Side-chain replacements in a minibinder against a DUF1934 domain-containing protein

Target, a bacterial DUF1934 domain-containing protein: MEKDVIISIKGTQKYENADQDVIELVTEGRLEREGGSYTLSYQESELTGLEGTLTTFQIEPERVTLLRVGEYNSQMVFEEGRRHMAMYNTPYGAMTVGVNTRHLLAELDDQGGDIEIDYAIEIDHAIAGRNIFQIKVKEADGISLKQ

Starting binder: SDEIDEIIEELKDYIENDKDDDMFAKFKKKMIRIIIKMLEDKKVRKMLEKEKDKLVRMVRRLLKHLKGPTLQDIILLLLLNILDLIFDVIEANQ

A model of the two together, with the target as the first chain:
């Protein structure tokens, strides 16, 4: 199964001083199902500052992988109860970047649904920030956002 | 080369004028200092000649995001991709 969808993404960034930023995006994308997993993808634009990048959420029953491929490349894995760590070695030092998922909800079917990812970014094992992604997926039904 | 000197100065200005001192801000500045050190190394700059335009574009995009409200995951993405570009160039020249 593969179809056009409208993707609404709300990103909430929380800071130590109780301030927060909210970033919202509505874009066209694709929803694919292979077996028991969904893949949700969209092309980044100048509005997000990541033009030239394809962003993909790979959604499994208890795990979400966020991939960015193109001009910018990355992989983030979200899984409740398991920290996902990567070590980055540079000529001037090493650091560890971790993702600690506090809450993961993925309720998708062939017509779309909702995803929520509440996680912390950890740098050298210390919490650097907290982010919440709230994603709504709807069938496009001939709707185009580019016109 | 003039463009690399320009982005070095813009990165230094950011570090000097940014008043945030939370954990992520400390991480950002640490990473930016590493980038500055690598770009000030004349051997590294020579290795980067073919990738100069890409490097400058990436750093300017980082600087744009540093000036506005941007999610931490985007800032982290940009920082790590700049480091990867520089590291890949260094490794390819060994």
């Amino acid at each position: 199964m593969e179809k056009d969808v409208i993707i609404s993404i709300k990103g909430t960034q929380k800071y130590e001083n109780a301030d927060q930023d909210v970033i919202e995006l509505v874009t066209e994308g694709r929803l694919e199902r292979e077996g028991g997993s969904y893949t949700l993808s969209y092309q980044e634009s100048e509005l997000t500052g990541l033009e030239g990048t394809l962003t993909t959420f790979q959604i499994e029953p208890e795990r979400v992988t966020l991939l960015r491929v193109g001009e910018y490349n990355s992989q983030m894995v979200f899984e409740e109860g398991r920290r996902h760590m990567a070590m980055y070695n540079t000529p001037y030092g090493a650091m560890t970047v971790g993702v600690n998922t506090r809450h993961l909800l993925a309720e998708l079917d062939d017509q779309g649904g909702d995803i929520e990812i509440d996680y912390a970014i950890e740098i050298d094992h210390a919490i650097a920030g907290r982010n919440i992604f709230q994603i709504k997926v709807k069938e496009a039904d001939g709707i185009s956002l580019k016109q | 080369s003039d463009e690399i000197d320009e982005i070095i100065e813009e990165l230094k200005d950011y570090i000097e004028n940014d008043k945030d001192d939370d954990m992520f801000a400390k991480f950002k500045k640490k990473m930016i200092r590493i980038i500055i050190k690598m770009l000030e190394d004349k051997k590294v700059r020579k290795m980067l000649e073919k990738e100069k335009d890409k490097l400058v574009r990436m750093v300017r995009r980082l600087l744009k995001h540093l000036k506005g409200p941007t999610l931490q995951d985007i800032i982290l993405l940009l920082l790590l991709n700049i480091l990867d570009l520089i590291f890949d160039v260094i490794e390819a020249n060994q």

All structures were predicted, and every effect on binding was computed from those models rather than measured.

1. Lys37Arg, in helix 2 of the binder, was computed to be neutral. Arginine lay against target Tyr92 just as lysine had, which suggested that either long, basic side chain could cover the ring. Elsewhere, binder Leu71 picked up target Phe133, while binder Lys30 lost its salt bridge to target Asp124. The starting sequence remained the working design.

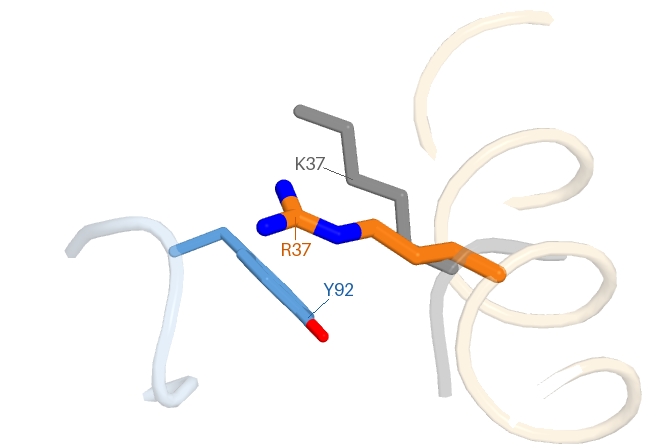
Lys37Arg beside target Tyr92, with the old side chain in gray, the new one in orange and the target in blue. In every panel, a dashed line is a polar contact in that particular model; the discussion ignores those that don't recur across predictions.

2. Phe24Met and Met31Val, made together in helix 2, left the computed outcome about the same. Met24 kept the ring's contact with target Ala128 and also reached target Tyr15, and the shorter Val31 still met target Met95. Binder Gln72 gained contact with target Tyr15 and binder Asp73 a hydrogen bond to target Tyr119, but binder Met23 came off target Ala128. Both replacements preserved nonpolar packing, which may explain the tolerance. Neither was kept.

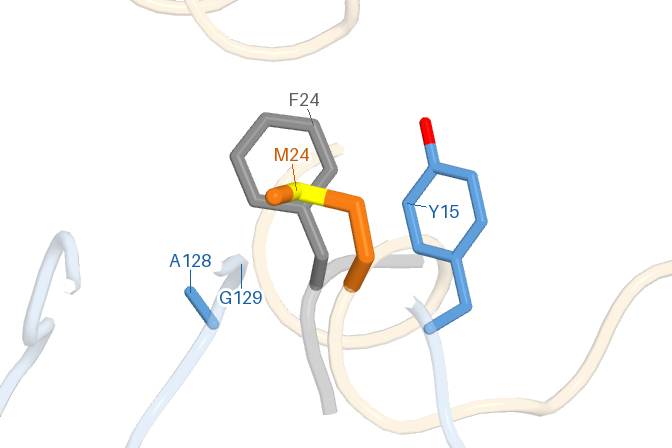
Phe24Met with target Tyr15, Ala128 and Gly129.

3. For Phe27His, also in helix 2, the computed effect was negligible. Phenylalanine had rested on target Met95 and Ile123; the smaller, more polar histidine kept Ile123 and exchanged Met95 for Asp124. Binder Phe24 now touched target Ile123 as well, perhaps making up for the lost nonpolar contact. Phe27 stayed.

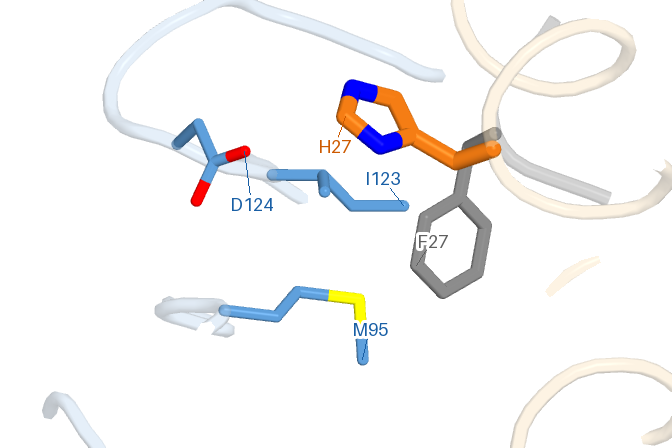
Phe27His with target Met95, Ile123 and Asp124.

4. The helix 5 pair Leu77Arg and Leu80Arg was computed to be strongly unfavorable. Leu77 had been seated among target Leu50, Arg68 and Tyr72, and Leu80 against target Tyr88. With the arginines, the binder could not be placed reliably, so no new contacts could be assigned. Long, charged side chains probably suited this largely nonpolar surface poorly, especially near the positive target Arg68, though the share of each replacement was unknown. Both were dropped.

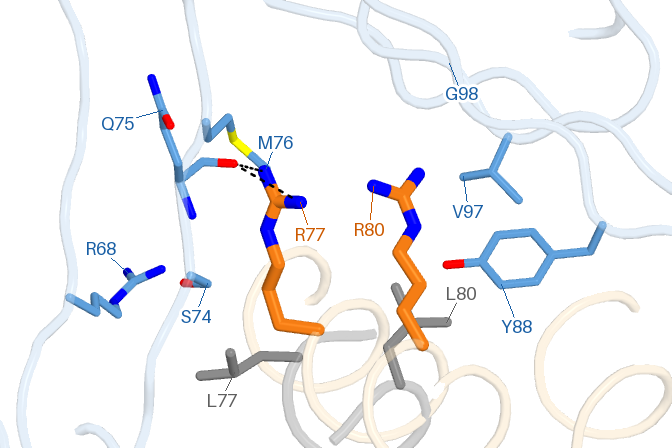
Leu77Arg and Leu80Arg with target residues including Arg68, Met76, Tyr88 and Val97.

5. Asp73Ser, in helix 5, made no appreciable computed difference. The aspartate had formed a salt bridge with target Arg68, whereas serine only grazed target Tyr119, Ile121, Asn131 and Phe133. Binder Met23 also lost contact with target Ala128. The ion pair seemed to add little on balance, possibly because charged groups pay a price for shedding water. The working design kept Asp73.

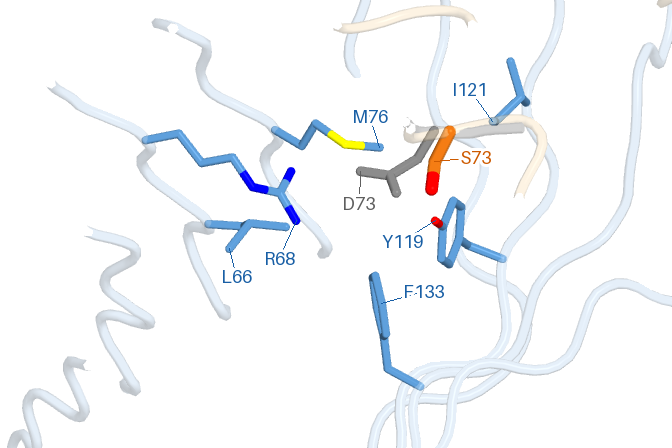
Asp73Ser with target residues including Arg68, Tyr119, Ile121 and Phe133.

6. Leu78Glu, further along helix 5, was computed to be neither favorable nor unfavorable. Both side chains leaned on target Tyr72. The methylene groups of glutamate could plausibly stand in for leucine against the ring, implying that this position had room for a polar tip. The replacement was not carried forward.

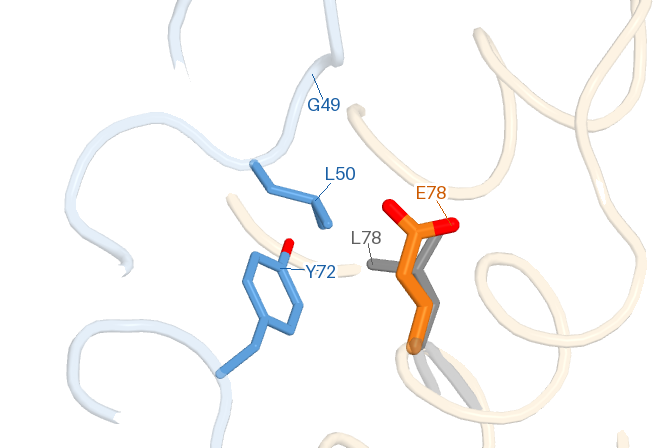
Leu78Glu with target Gly49, Leu50 and Tyr72.

7. In helix 2, Phe24Ile was computed to be unfavorable. Isoleucine still touched target Ala128, as phenylalanine had. Elsewhere, binder Asp73 traded its salt bridge to target Arg68 for a hydrogen bond to target Tyr119, binder Arg61 bonded to the backbone of target Glu51, and binder Gln72 met target Tyr15. These contacts did not clearly explain the decline, since the same salt bridge had been lost without cost in step 5. Phe24 was retained.

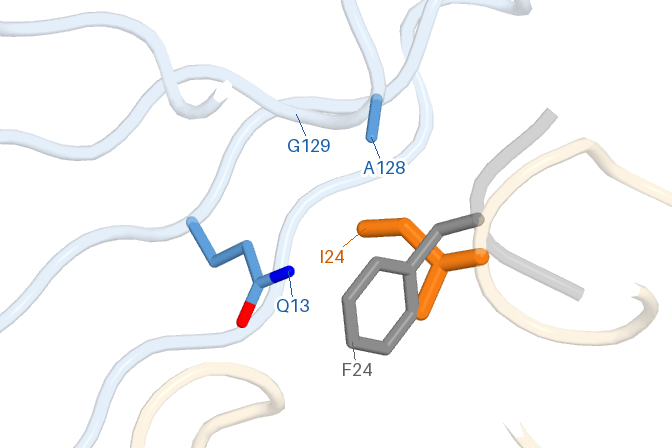
Phe24Ile with target Gln13, Ala128 and Gly129.

8. Asn81Ile, in helix 5, gave an unfavorable computed result. Asparagine had both contacted target Tyr72 and hydrogen-bonded to the backbone of target Asn73. Isoleucine touched target Tyr72 and Ser74 but had no polar group to make that bond, a likely reason for the decline. Other contacts shifted too: binder Phe27 moved from target Met95 to Ala128, binder Asp41 took over from Ile34 against target Tyr92, and binder Asp73 switched from target Arg68 to Tyr119. Asn81 stayed in place.

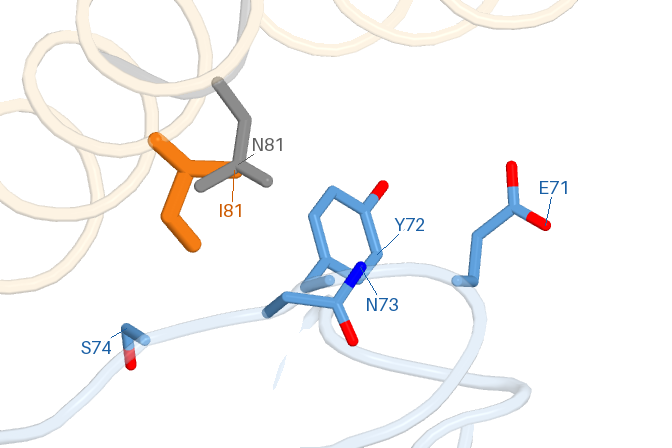
Asn81Ile with target Glu71, Tyr72, Asn73 and Ser74.

9. Phe87Asn, late in helix 5, was computed to be favorable. The phenylalanine had only brushed target Asn89, while the new asparagine hydrogen-bonded to that residue's backbone. The gain probably came from exchanging a large, underused nonpolar ring for a small amide able to pair with an accessible main-chain group. This variant became the working design.

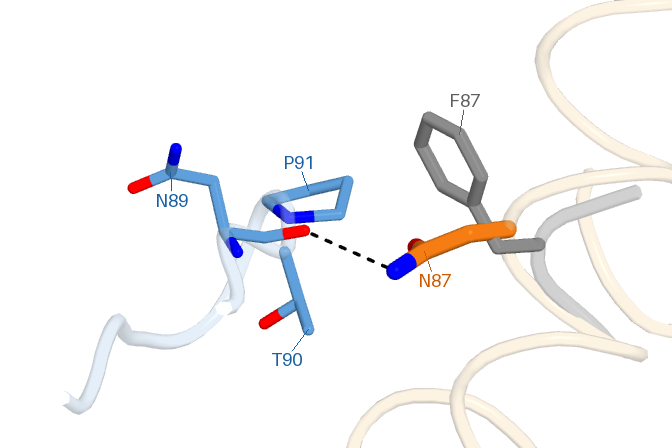
Phe87Asn with target Asn89, Thr90 and Pro91.

10. With Arg57Tyr, in helix 4, the design was computed to be about level with the working design. Arginine's salt bridge to target Glu71 disappeared, and tyrosine made only glancing contact with target Tyr72. Binder His65 gained contact with target Gly49, and binder Leu77 exchanged target Leu50 for Ser74. As in step 5, a salt bridge appeared dispensable. Arg57 remained.

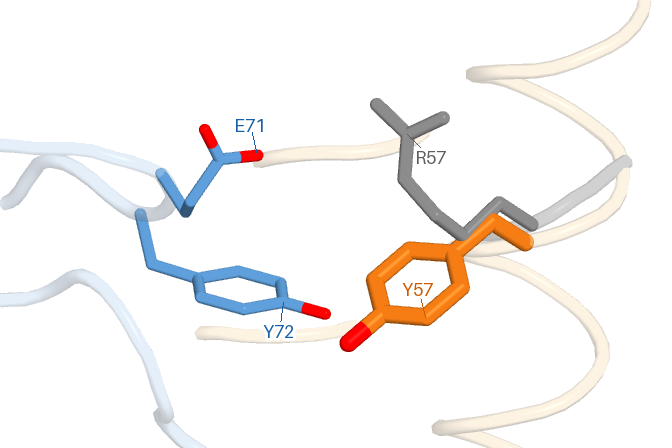
Arg57Tyr with target Glu71 and Tyr72.

11. Phe24Thr in helix 2 and His65Ser in helix 4 were together computed to be neutral. In the working design, Phe24 lay against target Ala128, and their backbones shared a hydrogen bond. Threonine gave up the packing but still bonded to that target backbone. His65 had only skimmed target Thr48 and Gly49, and serine found no lasting partner. Binder Leu76 shifted from target Val97 to Ile121, binder Leu77 reached target Ser74, and binder Asp73 left target Met76. An aromatic ring at position 24 thus seemed inessential, at least in this pairing. Neither replacement was adopted.

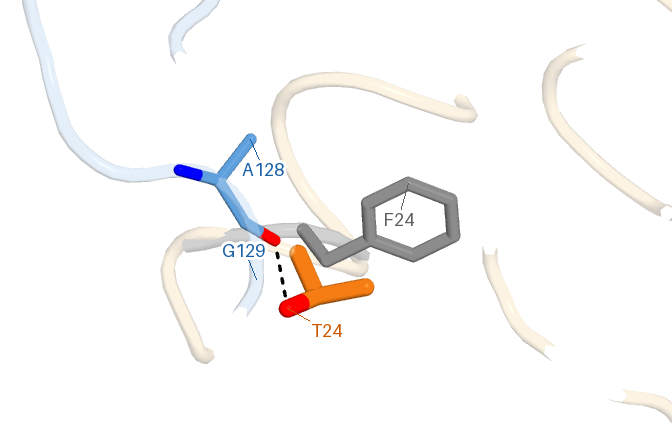
Phe24Thr with target Ala128 and Gly129.

12. Combining Leu76Phe with Asp84His, both in helix 5, was computed to be unfavorable. Phe76 kept leucine's contact with target Val97 and added Ile121, and His84 settled against target Tyr88, which aspartate had scarcely reached. Binder His65 gained target Gly49, while binder Asp73 lost target Met76. More packing therefore did not mean better predicted binding. The rings may have crowded the helix, but the contacts did not establish this or single out either replacement. Both were set aside.

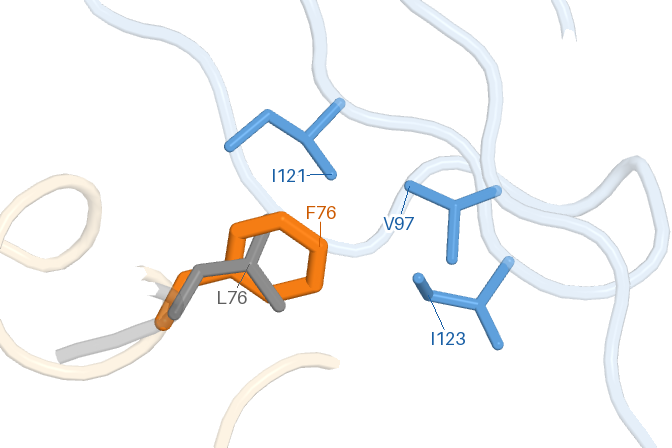
Leu76Phe with target Val97, Ile121 and Ile123.

13. The computed effect of Leu77Val, in helix 5, was favorable. Although shorter, valine kept leucine's contacts with target Leu50, Arg68 and Tyr72 and added Ser74. Binder Leu78 now reached target Leu50, and binder His65 met target Gly49. A compact nonpolar side chain may have let the helix sit more snugly on this patch. Val77 joined Asn87 in the working design.

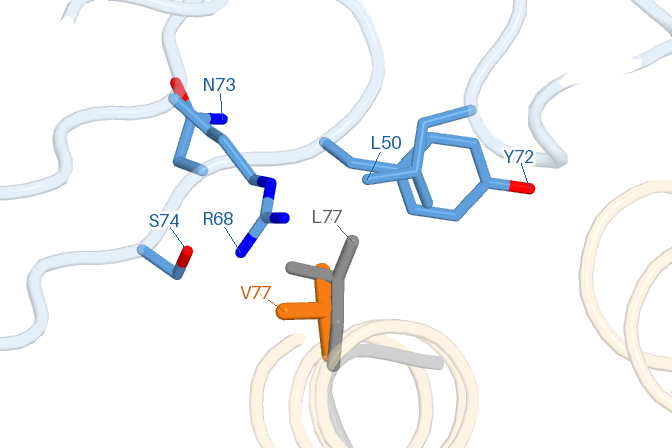
Leu77Val with target Leu50, Arg68, Tyr72, Asn73 and Ser74.

14. Leu71Asn, in the loop before helix 5, and Val77Phe, within that helix, were jointly computed to be unfavorable. Leu71 had covered target Gly11, Gln13 and Ile23, of which asparagine kept only Ile23. Phe77 touched the same target residues as valine, so its bulk brought no new partner. Binder Asp22 came close to the like-charged target Glu16, and binder Asp73 lost target Met76. Binder Leu76 moved from target Val97 to Ile121, and binder Arg61 bonded to the backbone of target Gly49. Reduced cover at position 71, crowding at 77 or charge repulsion could each have contributed. The pair was discarded.

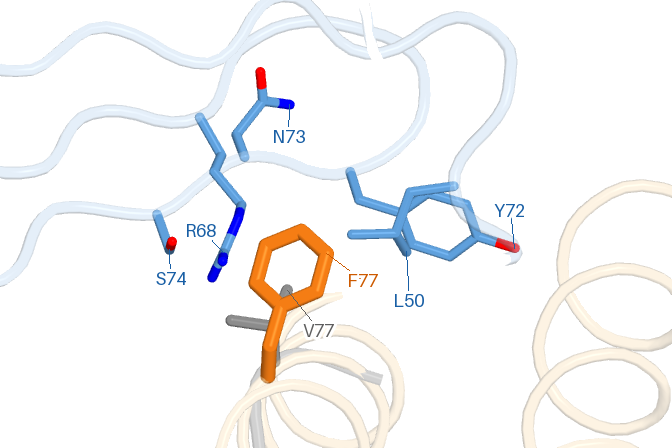
Val77Phe with target Leu50, Arg68, Tyr72, Asn73 and Ser74.

15. Asp22Asn, in the loop before helix 2, and Leu78Gln, in helix 5, were computed to be favorable as a pair. Asn22 lay against target Tyr15 as aspartate had, but without a negative charge in the neighborhood of target Glu16. Gln78 kept target Tyr72 and exchanged leucine's contact with target Leu50 for a hydrogen bond to the backbone of target Gly49. Binder Leu76 lost target Val97. Glutamine can donate a side-chain hydrogen bond, unlike the charged glutamate of step 6, which might explain their different outcomes. However, the background had changed and neither replacement was tested alone. Both were carried forward.

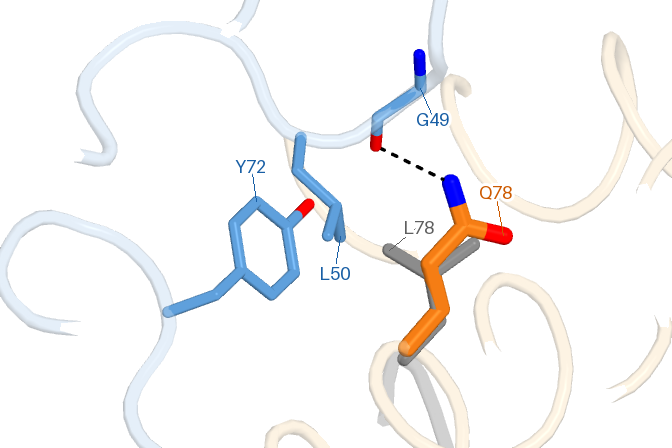
Leu78Gln with target Gly49, Leu50 and Tyr72.

The best design overall came from step 15 and carried Asp22Asn, Leu77Val, Leu78Gln and Phe87Asn. It was computed to be far more favorable than the start, and its interface was predicted with confidence.

Final binder: SDEIDEIIEELKDYIENDKDDNMFAKFKKKMIRIIIKMLEDKKVRKMLEKEKDKLVRMVRRLLKHLKGPTLQDIILVQLLNILDLINDVIEANQ

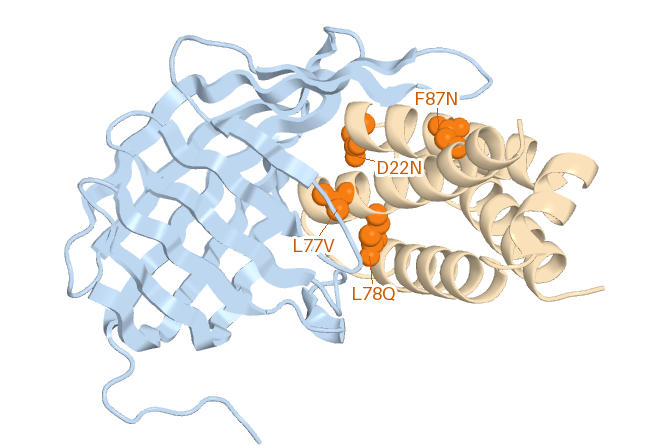
The final complex, with the target in pale blue, the binder in pale orange and the side chains that differ from the start as orange spheres.

The predictions favored a nonpolar strip of modestly sized side chains on and just before binder helix 5. Leu71 covered target Gly11 and Ile23, Ile74 met target Leu50, Leu76 met target Ile121, and Leu80 met target Tyr88. At position 77, among target Leu50, Arg68, Tyr72 and Ser74, compact valine fared best. Beside this strip, the models preferred neutral amides that could reach the target's backbone: Asn81 to target Asn73, Asn87 to target Asn89, and Gln78 to target Gly49, the last supported only in combination with binder Asn22.

Binder helix 2 added packing against target Tyr92, Met95, Ile123 and Ala128 and accepted several replacements, while the salt bridges from binder positions 57 and 73 each appeared optional. The predictions argued against isoleucine at binder position 24 or 81, the bulkier pair Phe76 and His84, Asn71 combined with Phe77, and, most strongly, arginines at both 77 and 80.